A protein surface that mixes charged and greasy side chains poses a double problem. A binder must cover the nonpolar patches while giving a partner to each polar group it takes away from water, and with acids and bases close together, a charge that suits one neighbor may repel the next. The surface considered here belongs to a rod shape-determining protein from Bacteroidota, possibly a single domain of it, and the binder was a 123-residue nanobody.

Target sequence: MIRLFKKVQIHVKFYRNEIEVTRVDTNRCIKRSTNHLFSTDRLVIADFHNAEYHLTSLIKELMEGKSMVINKLIMIMQQMIEYPDGLSETEKRALRDLAEHAGAVEVYVLDHSKEINNQNLQDLINKN

Starting nanobody: QVQLVETGGGLVQAGGSLRLSCAASGSTSRIAISGWFRQAPGKEREFVATIRRFTGDTYYADSVKGRFTISRDNGKNMVYLQMHSLKPEDTAIYYCAALLSVYGGSDEPYFYWGQGTQVTVSS

This is the structural model for those sequences.
């Protein structure tokens, strides 16, 4: 059996024009806003290209250039802005596509209401 | 639903060069990582190189760093392995592999393998 992939879990929180990335195994965290705006008052991910650029730069920094092993990047994409009716299917798809473009091979999408800690994060992922 | 076909293997003298190609067909839009692995007789299949489809990030086994280069052409669904400074120890069947992406809550990403191409490096 070939065991080729190191699993790397990244929790990504989206705020208006700001992204927080946390590498779960090390607790390394980067939270940074951008002048290349990707949000509007109505949508957190309104400019996909600008969101992609910002996210991918943060992922590169978070990984510290280390991709010495095939990494199975697992991204938990969480939109932190409160909506009365939660995320639309279009908003969920934007987050999914964004994760894949940033290098994820497994993607989870959450809205603001889900409190994530070490315990329930592993419960979410280990259902696989 | 992904088929991978390797070409470019053959016999080459030590110190020589060879370029392997892998053509992907089928549901190729889901490929997240492409790579090359090799298996020498009597040994376990071992990692050689990978490339991430979207970011282009590459990774190499220590034994091939500086000698092998992986690259891709996403428009043609092609992945390449350029091998230089070949050694007899590089003799193996070389396999193209692809890892498909999944949306959360499903099974582990599925690996697809090509049928392999023989590389033989003579003294």
């Amino acid at each position: 059996m070939i065991r080729l992939f190191k699993k790397v879990q990244i929790h990504v929180k989206f705020y208006r024009n700001e992204i927080e990335v946390t590498r779960v195994d090390t607790n390394r965290c980067i939270k940074r806003s951008t002048n290349h705006l990707f949000s509007t008052d109505r949508l957190v991910i309104a400019d996909f290209h600008n969101a992609e650029y910002h996210l991918t730069s943060l992922i590169k920094e978070l990984m510290e250039g280390k991709s010495m092993v095939i990494n199975k990047l697992i991204m938990i994409m969480q939109q932190m802005i409160e909506y009365p009716d939660g995320l639309s299917e279009t908003e969920k798809r934007a987050l999914r596509d964004l994760a894949e473009h940033a290098g994820a091979v497994e993607v989870y999408v959450l809205d603001h209401s889900k409190e994530i800690n070490n315990q329930n994060l592993q419960d979410l992922i280990n259902k696989n | 639903q992904v088929q991978l076909v390797e070409t470019g293997g053959g016999l080459v003298q030590a110190g020589g060069s060879l370029r392997l190609s892998c053509a992907a067909s089928g549901s190729t839009s889901r490929i997240a990582i492409s790579g090359w692995f090799r298996q020498a007789p009597g040994k376990e299949r071992e990692f050689v190189a990978t490339i991430r489809r979207f970011t282009g990030d590459t990774y190499y086994a220590d034994s091939v760093k500086g000698r092998f280069t992986i690259s891709r052409d996403n428009g043609k669904n092609m992945v390449y392995l350029q091998m230089h400074s070949l050694k007899p120890e590089d003799t193996a069947i070389y396999y193209c592999a692809a890892l498909l992406s999944v949306y959360g809550g499903s099974d582990e990403p599925y690996f697809y393998w090509g049928q392999g191409t023989q590389v033989t490096v003579s003294s």

All structures and binding effects below are model predictions, not experimental findings. Residues are numbered sequentially along each chain rather than by an antibody scheme. Each candidate was made from, and compared with, the best design so far, called the reference. The first reference was the starting nanobody, which could not be placed on the target with confidence.

## Candidate 1: Phe111 to Leu

Changing Phe111 to Leu in the nanobody's CDR3 was predicted to leave binding about the same. The edit exchanged an aromatic ring for a smaller, still hydrophobic side chain. Neither version had a reliable pose, so there were no contacts to compare, and Phe111 stayed.

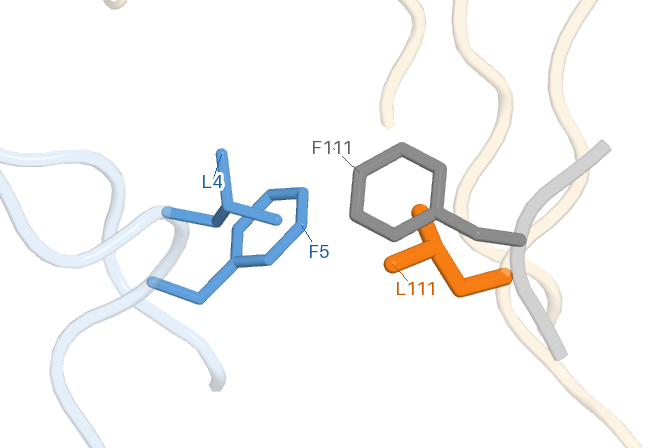
Phe111 to Leu with target Leu4 and Phe5, showing the old side chain in gray, the new one in orange and target residues in blue. Dashes in these pictures mark polar contacts in a single prediction; the text follows the consensus of the predictions, so the two can differ.

## Candidate 2: Ser101 to Asp

Weaker binding was predicted for Ser101 to Asp, also in CDR3. A small neutral hydroxyl became a carboxylate, which is costly to remove from water. The binding mode was uncertain before and after, so no particular contact could be blamed. The edit was dropped.

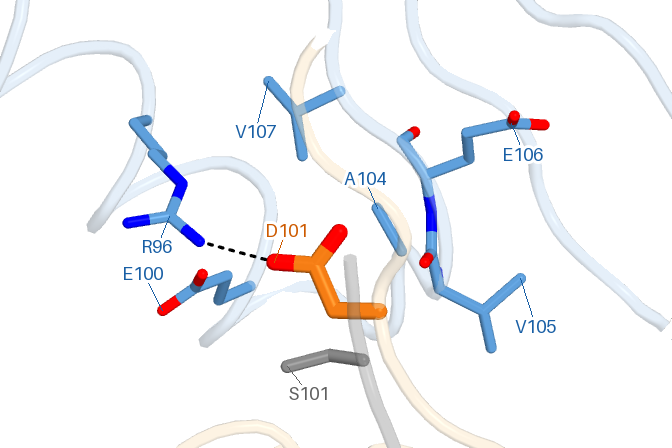
Ser101 to Asp, with target residues including Arg96, Glu100 and Val105.

## Candidate 3: Gly104 to Ile

The CDR3 edit Gly104 to Ile was predicted to weaken binding. Isoleucine adds bulk and, being branched close to the backbone, restricts a loop far more than glycine does. With neither design reliably placed, the cause remained open, and the reference was unchanged.

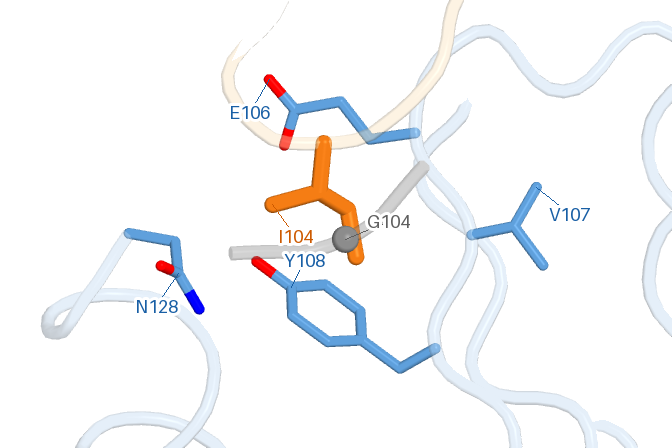
Gly104 to Ile, with target Glu106, Val107, Tyr108 and Asn128.

## Candidate 4: Ile33 to Leu, Ser101 to His

Together, Ile33 to Leu in CDR1 and Ser101 to His in CDR3 were predicted to weaken binding. The first reshaped a hydrophobic side chain, and the second replaced a hydroxyl with a larger ring. No dependable interface emerged to explain the result or divide it between them, and both were discarded.

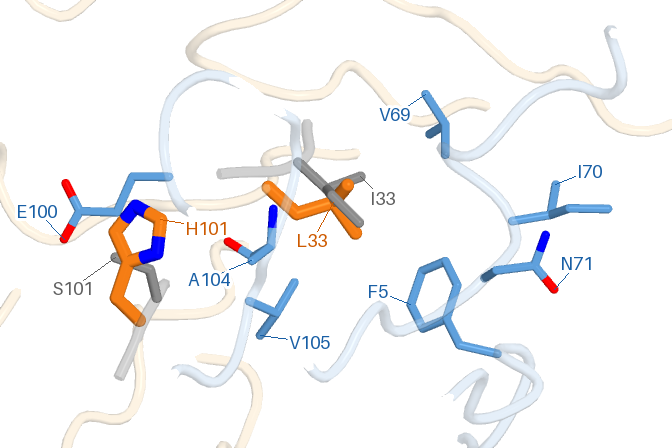
Ile33 to Leu and Ser101 to His, with target residues including Phe5, Ile70, Glu100 and Val105.

## Candidate 5: Val102 to Arg

Val102 to Arg in CDR3 was predicted to strengthen binding, and this candidate became the reference. For the first time, the nanobody took up a confident pose. The backbone of its Arg102 hydrogen-bonded to the backbones of target Val105 and Val107, much as neighboring β-strands pair.

Backbone bonds do not require arginine, and the new positive charge lay near target Lys72, so these contacts did not fully explain the gain. The long polar side chain may simply have suited this charged neighborhood better than valine.

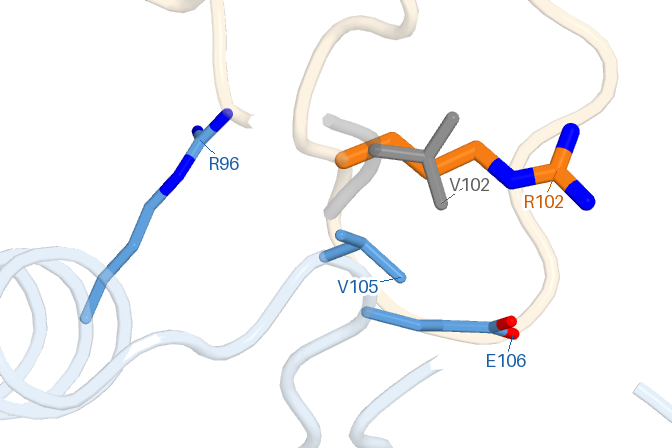
Val102 to Arg, with target Arg96, Val105 and Glu106.

## Candidate 6: Arg52 to Lys

Predicted binding was essentially unchanged by Arg52 to Lys in CDR2. The nanobody's arginine had hydrogen-bonded to the backbone of target Asn71 and Gly103 and rested against Leu73; lysine kept only the Asn71 bond. Meanwhile, binder Thr50 came to touch target Ile70, and binder Arg102 was no longer close to target Lys72. These changes may have offset each other. The reference kept Arg52.

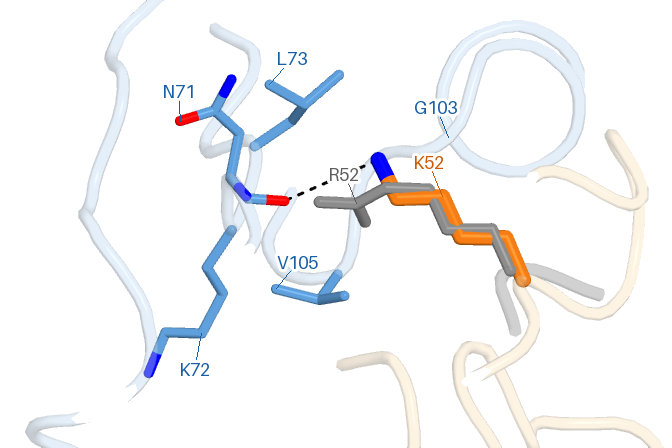
Arg52 to Lys, with target residues including Asn71, Leu73 and Gly103.

## Candidate 7: Gly104 to Gln

With Gly104 to Gln in CDR3, binding was predicted to strengthen, giving a new reference. Glycine had made a backbone-to-backbone hydrogen bond with target Val107. Glutamine preserved it, lay against target Tyr108 and Val109, and added a hydrogen bond to the Val109 backbone. Nearby, binder Tyr103 settled onto target Val107, while binder Arg102 left the vicinity of target Lys72 and formed a salt bridge with Glu106.

A flexible side chain with an amide tip plausibly let CDR3 extend its hold along the strand. Isoleucine had no such polar group, although it was tried without Arg102, which made the comparison imperfect.

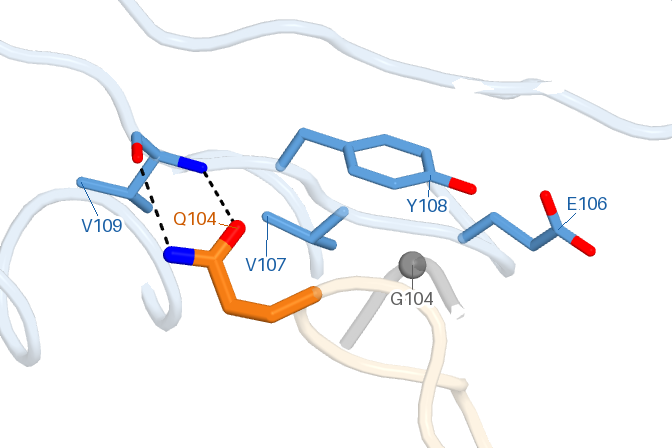
Gly104 to Gln, with target Glu106, Val107, Tyr108 and Val109.

## Candidate 8: Ala32 to His, Arg52 to Asp, Phe54 to Asn

Combining Ala32 to His in CDR1 with Arg52 to Asp and Phe54 to Asn in CDR2 was predicted to weaken binding greatly. The pose became unreliable, and the edits were dropped.

In the reference, binder Ala32 touched target Val105, binder Arg52 hydrogen-bonded to the backbone of target Met68, Asn71 and Gly103, and binder Phe54 lay on target Glu100 and His101. Histidine may have crowded the first site, aspartate could not donate bonds to backbone carbonyls, and asparagine offered less packing surface. Their separate effects were unknown.

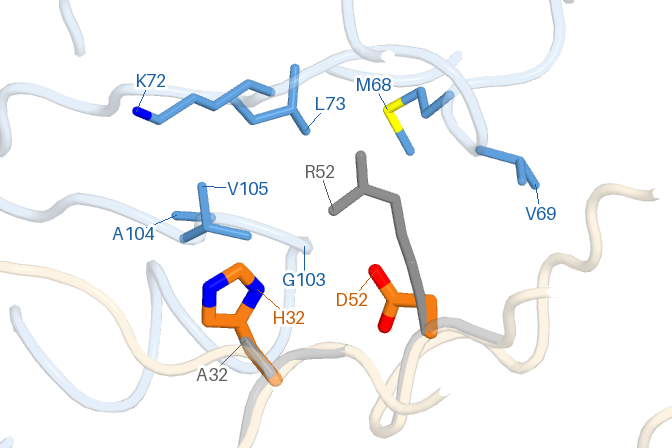
Arg52 to Asp and Ala32 to His, laid onto the earlier pose, with target residues including Met68, Gly103 and Val105.

## Candidate 9: Leu99 to Val, Gly105 to Pro

Much weaker binding was predicted for the CDR3 pair Leu99 to Val and Gly105 to Pro. The nanobody's Leu99 had packed against target Val105, whereas its Gly105 only grazed target Tyr108 and Asn128. After the edits, no trustworthy pose remained. Valine may have been too short, or proline may have distorted the loop beside its paired segment. Neither was kept.

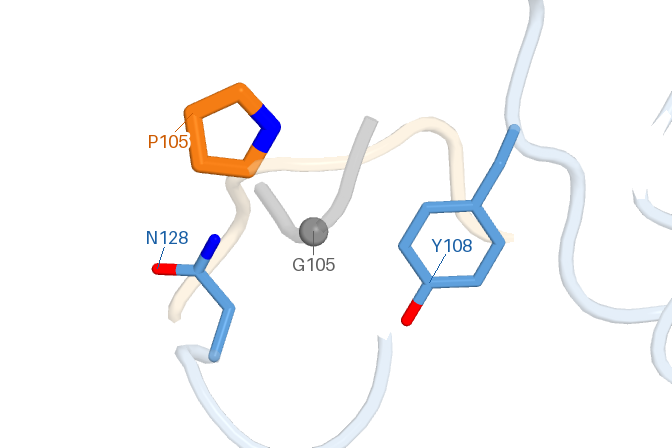
Gly105 to Pro, with target Tyr108 and Asn128.

## Candidate 10: Ile33 to Met, Arg52 to Lys, Ser106 to Arg

Ile33 to Met in CDR1, Arg52 to Lys in CDR2 and Ser106 to Arg in CDR3 were jointly predicted to strengthen binding, and all entered the reference. Methionine kept isoleucine's contact with target Val105 and traded Phe5 for Ile70. Lysine retained the bonds to the backbone of target Asn71 and Gly103 but lost the one to Met68. Serine had lacked a steady partner, and its replacement put a positive charge near target Arg96.

A lost bond and a possible repulsion were no obvious basis for a gain. Flexible methionine may have fitted the hydrophobic patch better, but its contribution was not isolated.

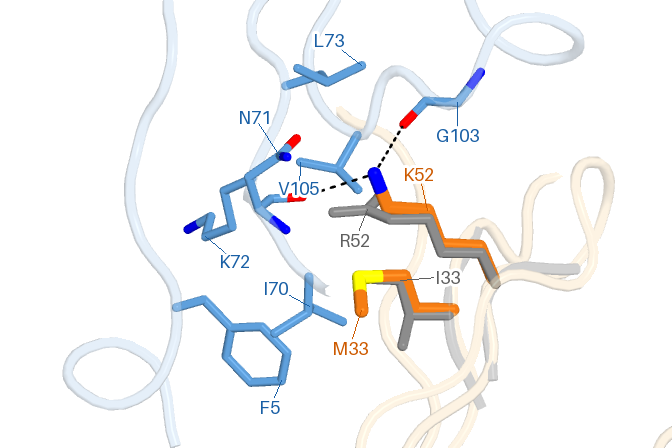
Arg52 to Lys and Ile33 to Met, with target residues including Phe5, Ile70, Asn71, Gly103 and Val105.

## Candidate 11: Ser101 to Ala, Arg106 to Met

The CDR3 edits Ser101 to Ala and Arg106 to Met were predicted to weaken binding and were not retained. Alanine still packed on target Glu100 and Val105 but lacked serine's hydrogen bond to Glu100. Methionine removed the like charge near target Arg96 without finding a stable contact. Binder Lys52 also lost its bond to target Gly103, and binder Tyr59 its contact with target Val69.

The missing hydroxyl was a plausible cause, though not a proven one. A preference for a small hydrogen-bond donor would also fit the earlier results with aspartate and histidine.

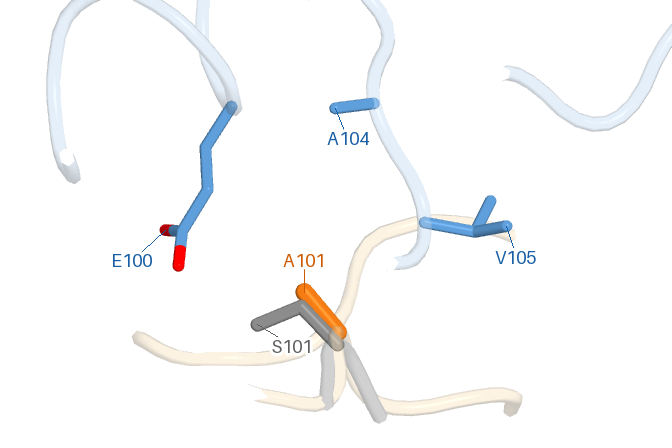
Ser101 to Ala, with target Glu100, Ala104 and Val105.

## Candidate 12: Phe54 to Glu

On its own, Phe54 to Glu in CDR2 was predicted to weaken binding severely. The ring had covered target Glu100 and His101, and with glutamate the nanobody could no longer be placed confidently. Lost packing, repulsion from target Glu100, or both could have been responsible. Phe54 stayed.

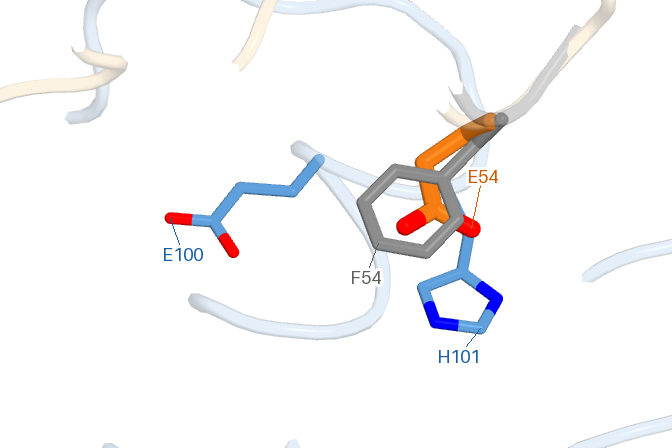
Phe54 to Glu, laid onto the earlier pose, with target Glu100 and His101.

## Candidate 13: Thr50 to Ile, Asp107 to Gly

Stronger binding was predicted for Thr50 to Ile in CDR2 with Asp107 to Gly in CDR3, and this became the reference. Isoleucine contacted target Phe5 and Ile70, as threonine had, but with a wholly nonpolar side chain. Binder position 107 had no lasting contact in either form.

Elsewhere, binder Phe47 reached target Ile70 and binder Phe111 reached target Phe5. Three binder-to-target contacts disappeared: Met33 to Val105, Lys52 to Gly103 and Tyr59 to Val69. A better hydrophobic fit was a reasonable inference, but glycine's flexibility or the removal of a charge could also have helped.

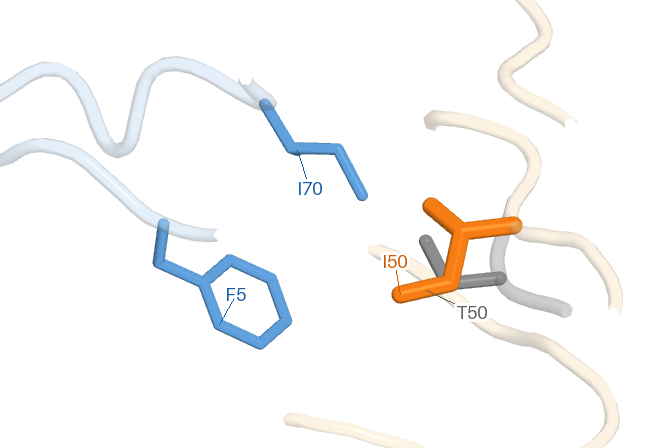
Thr50 to Ile, with target Phe5 and Ile70.

## Candidate 14: Phe54 to Gln

Phe54 to Gln in CDR2 was predicted to weaken binding sharply and was discarded. The confident pose vanished along with the ring that had rested on target Glu100 and His101. Because glutamine is neutral, repulsion could not account for every result at this position. Loss of a broad, flat packing surface fitted glutamine, glutamate and asparagine alike.

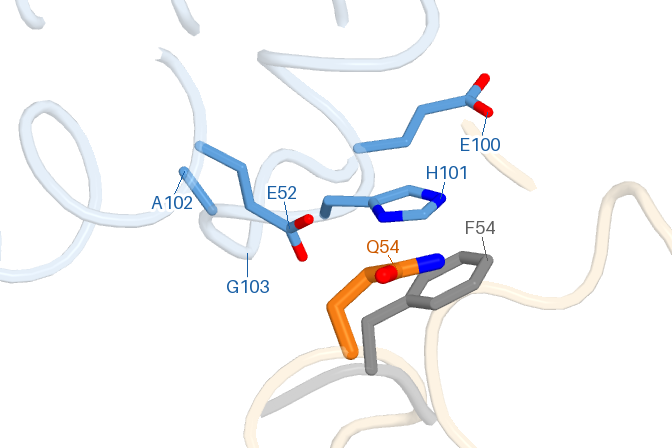
Phe54 to Gln, laid onto the earlier pose, with target residues including Glu100 and His101.

## Candidate 15: Arg30 to Glu, Phe54 to Gln, Tyr103 to Asp

Arg30 to Glu in CDR1, Phe54 to Gln in CDR2 and Tyr103 to Asp in CDR3 were together predicted to leave binding far weaker, with no reliable pose. None was kept. Binder Arg30 had formed salt bridges with target Asp97 and Glu100, despite lying near Arg93 and Arg96. Binder Tyr103 had packed on target Arg96, Val107 and Val109.

Reversing the charge and removing that ring both looked unfavorable. However, the loss of Phe54 and its contacts with target Glu100 and His101 had already been very damaging alone, so the cost of the other edits could not be judged.

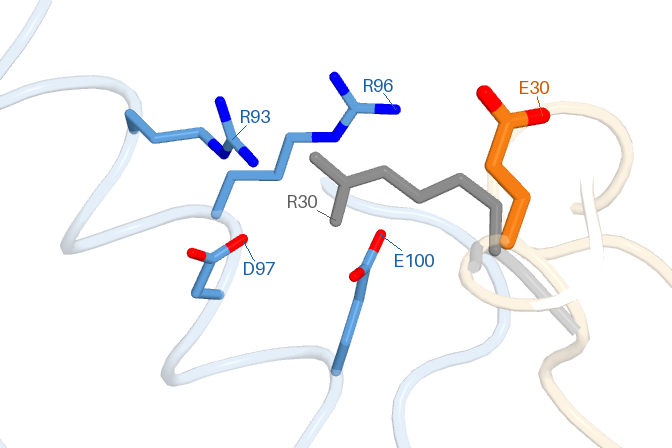
Arg30 to Glu, laid onto the earlier pose, with target Arg93, Arg96, Asp97 and Glu100.

## What the predictions favored

The best design was candidate 13, which had a confident interface and was predicted to bind far more strongly than the starting nanobody. It carried Ile33 to Met, Thr50 to Ile, Arg52 to Lys, Val102 to Arg, Gly104 to Gln, Ser106 to Arg and Asp107 to Gly.

Final nanobody: QVQLVETGGGLVQAGGSLRLSCAASGSTSRIAMSGWFRQAPGKEREFVAIIKRFTGDTYYADSVKGRFTISRDNGKNMVYLQMHSLKPEDTAIYYCAALLSRYQGRGEPYFYWGQGTQVTVSS

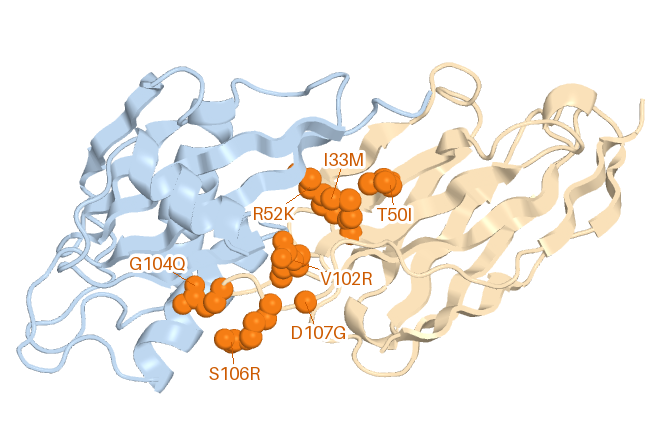
The final complex, with the target in pale blue, the nanobody in pale orange and side chains that differ from the start as orange spheres.

The predictions favored a CDR3 that paired its backbone with target Val105 and Val107. Binder Arg102 added a salt bridge to target Glu106, and binder Gln104 reached target Tyr108 and Val109, with the ring of binder Tyr103 packed between the target's strand and Arg96. Nonpolar side chains suited the rest of the hydrophobic surface: binder Phe37, Phe47, Ile50, Tyr59 and Phe111 covered target Leu4, Phe5 and Ile70, while binder Ala32 and Leu99 met target Val105.

Against the target's helix, the predictions favored an aromatic ring at binder position 54 and, less certainly, a small hydroxyl at 101 and a positive charge at 30. At binder position 52, either arginine or lysine could bond to the target backbone. The clearest thing to avoid was a polar or acidic replacement for Phe54. Aspartate at binder position 101 and isoleucine at 104 were also disfavored in the starting nanobody, while aspartate at 52 and proline at 105 were suspect only as members of combined edits.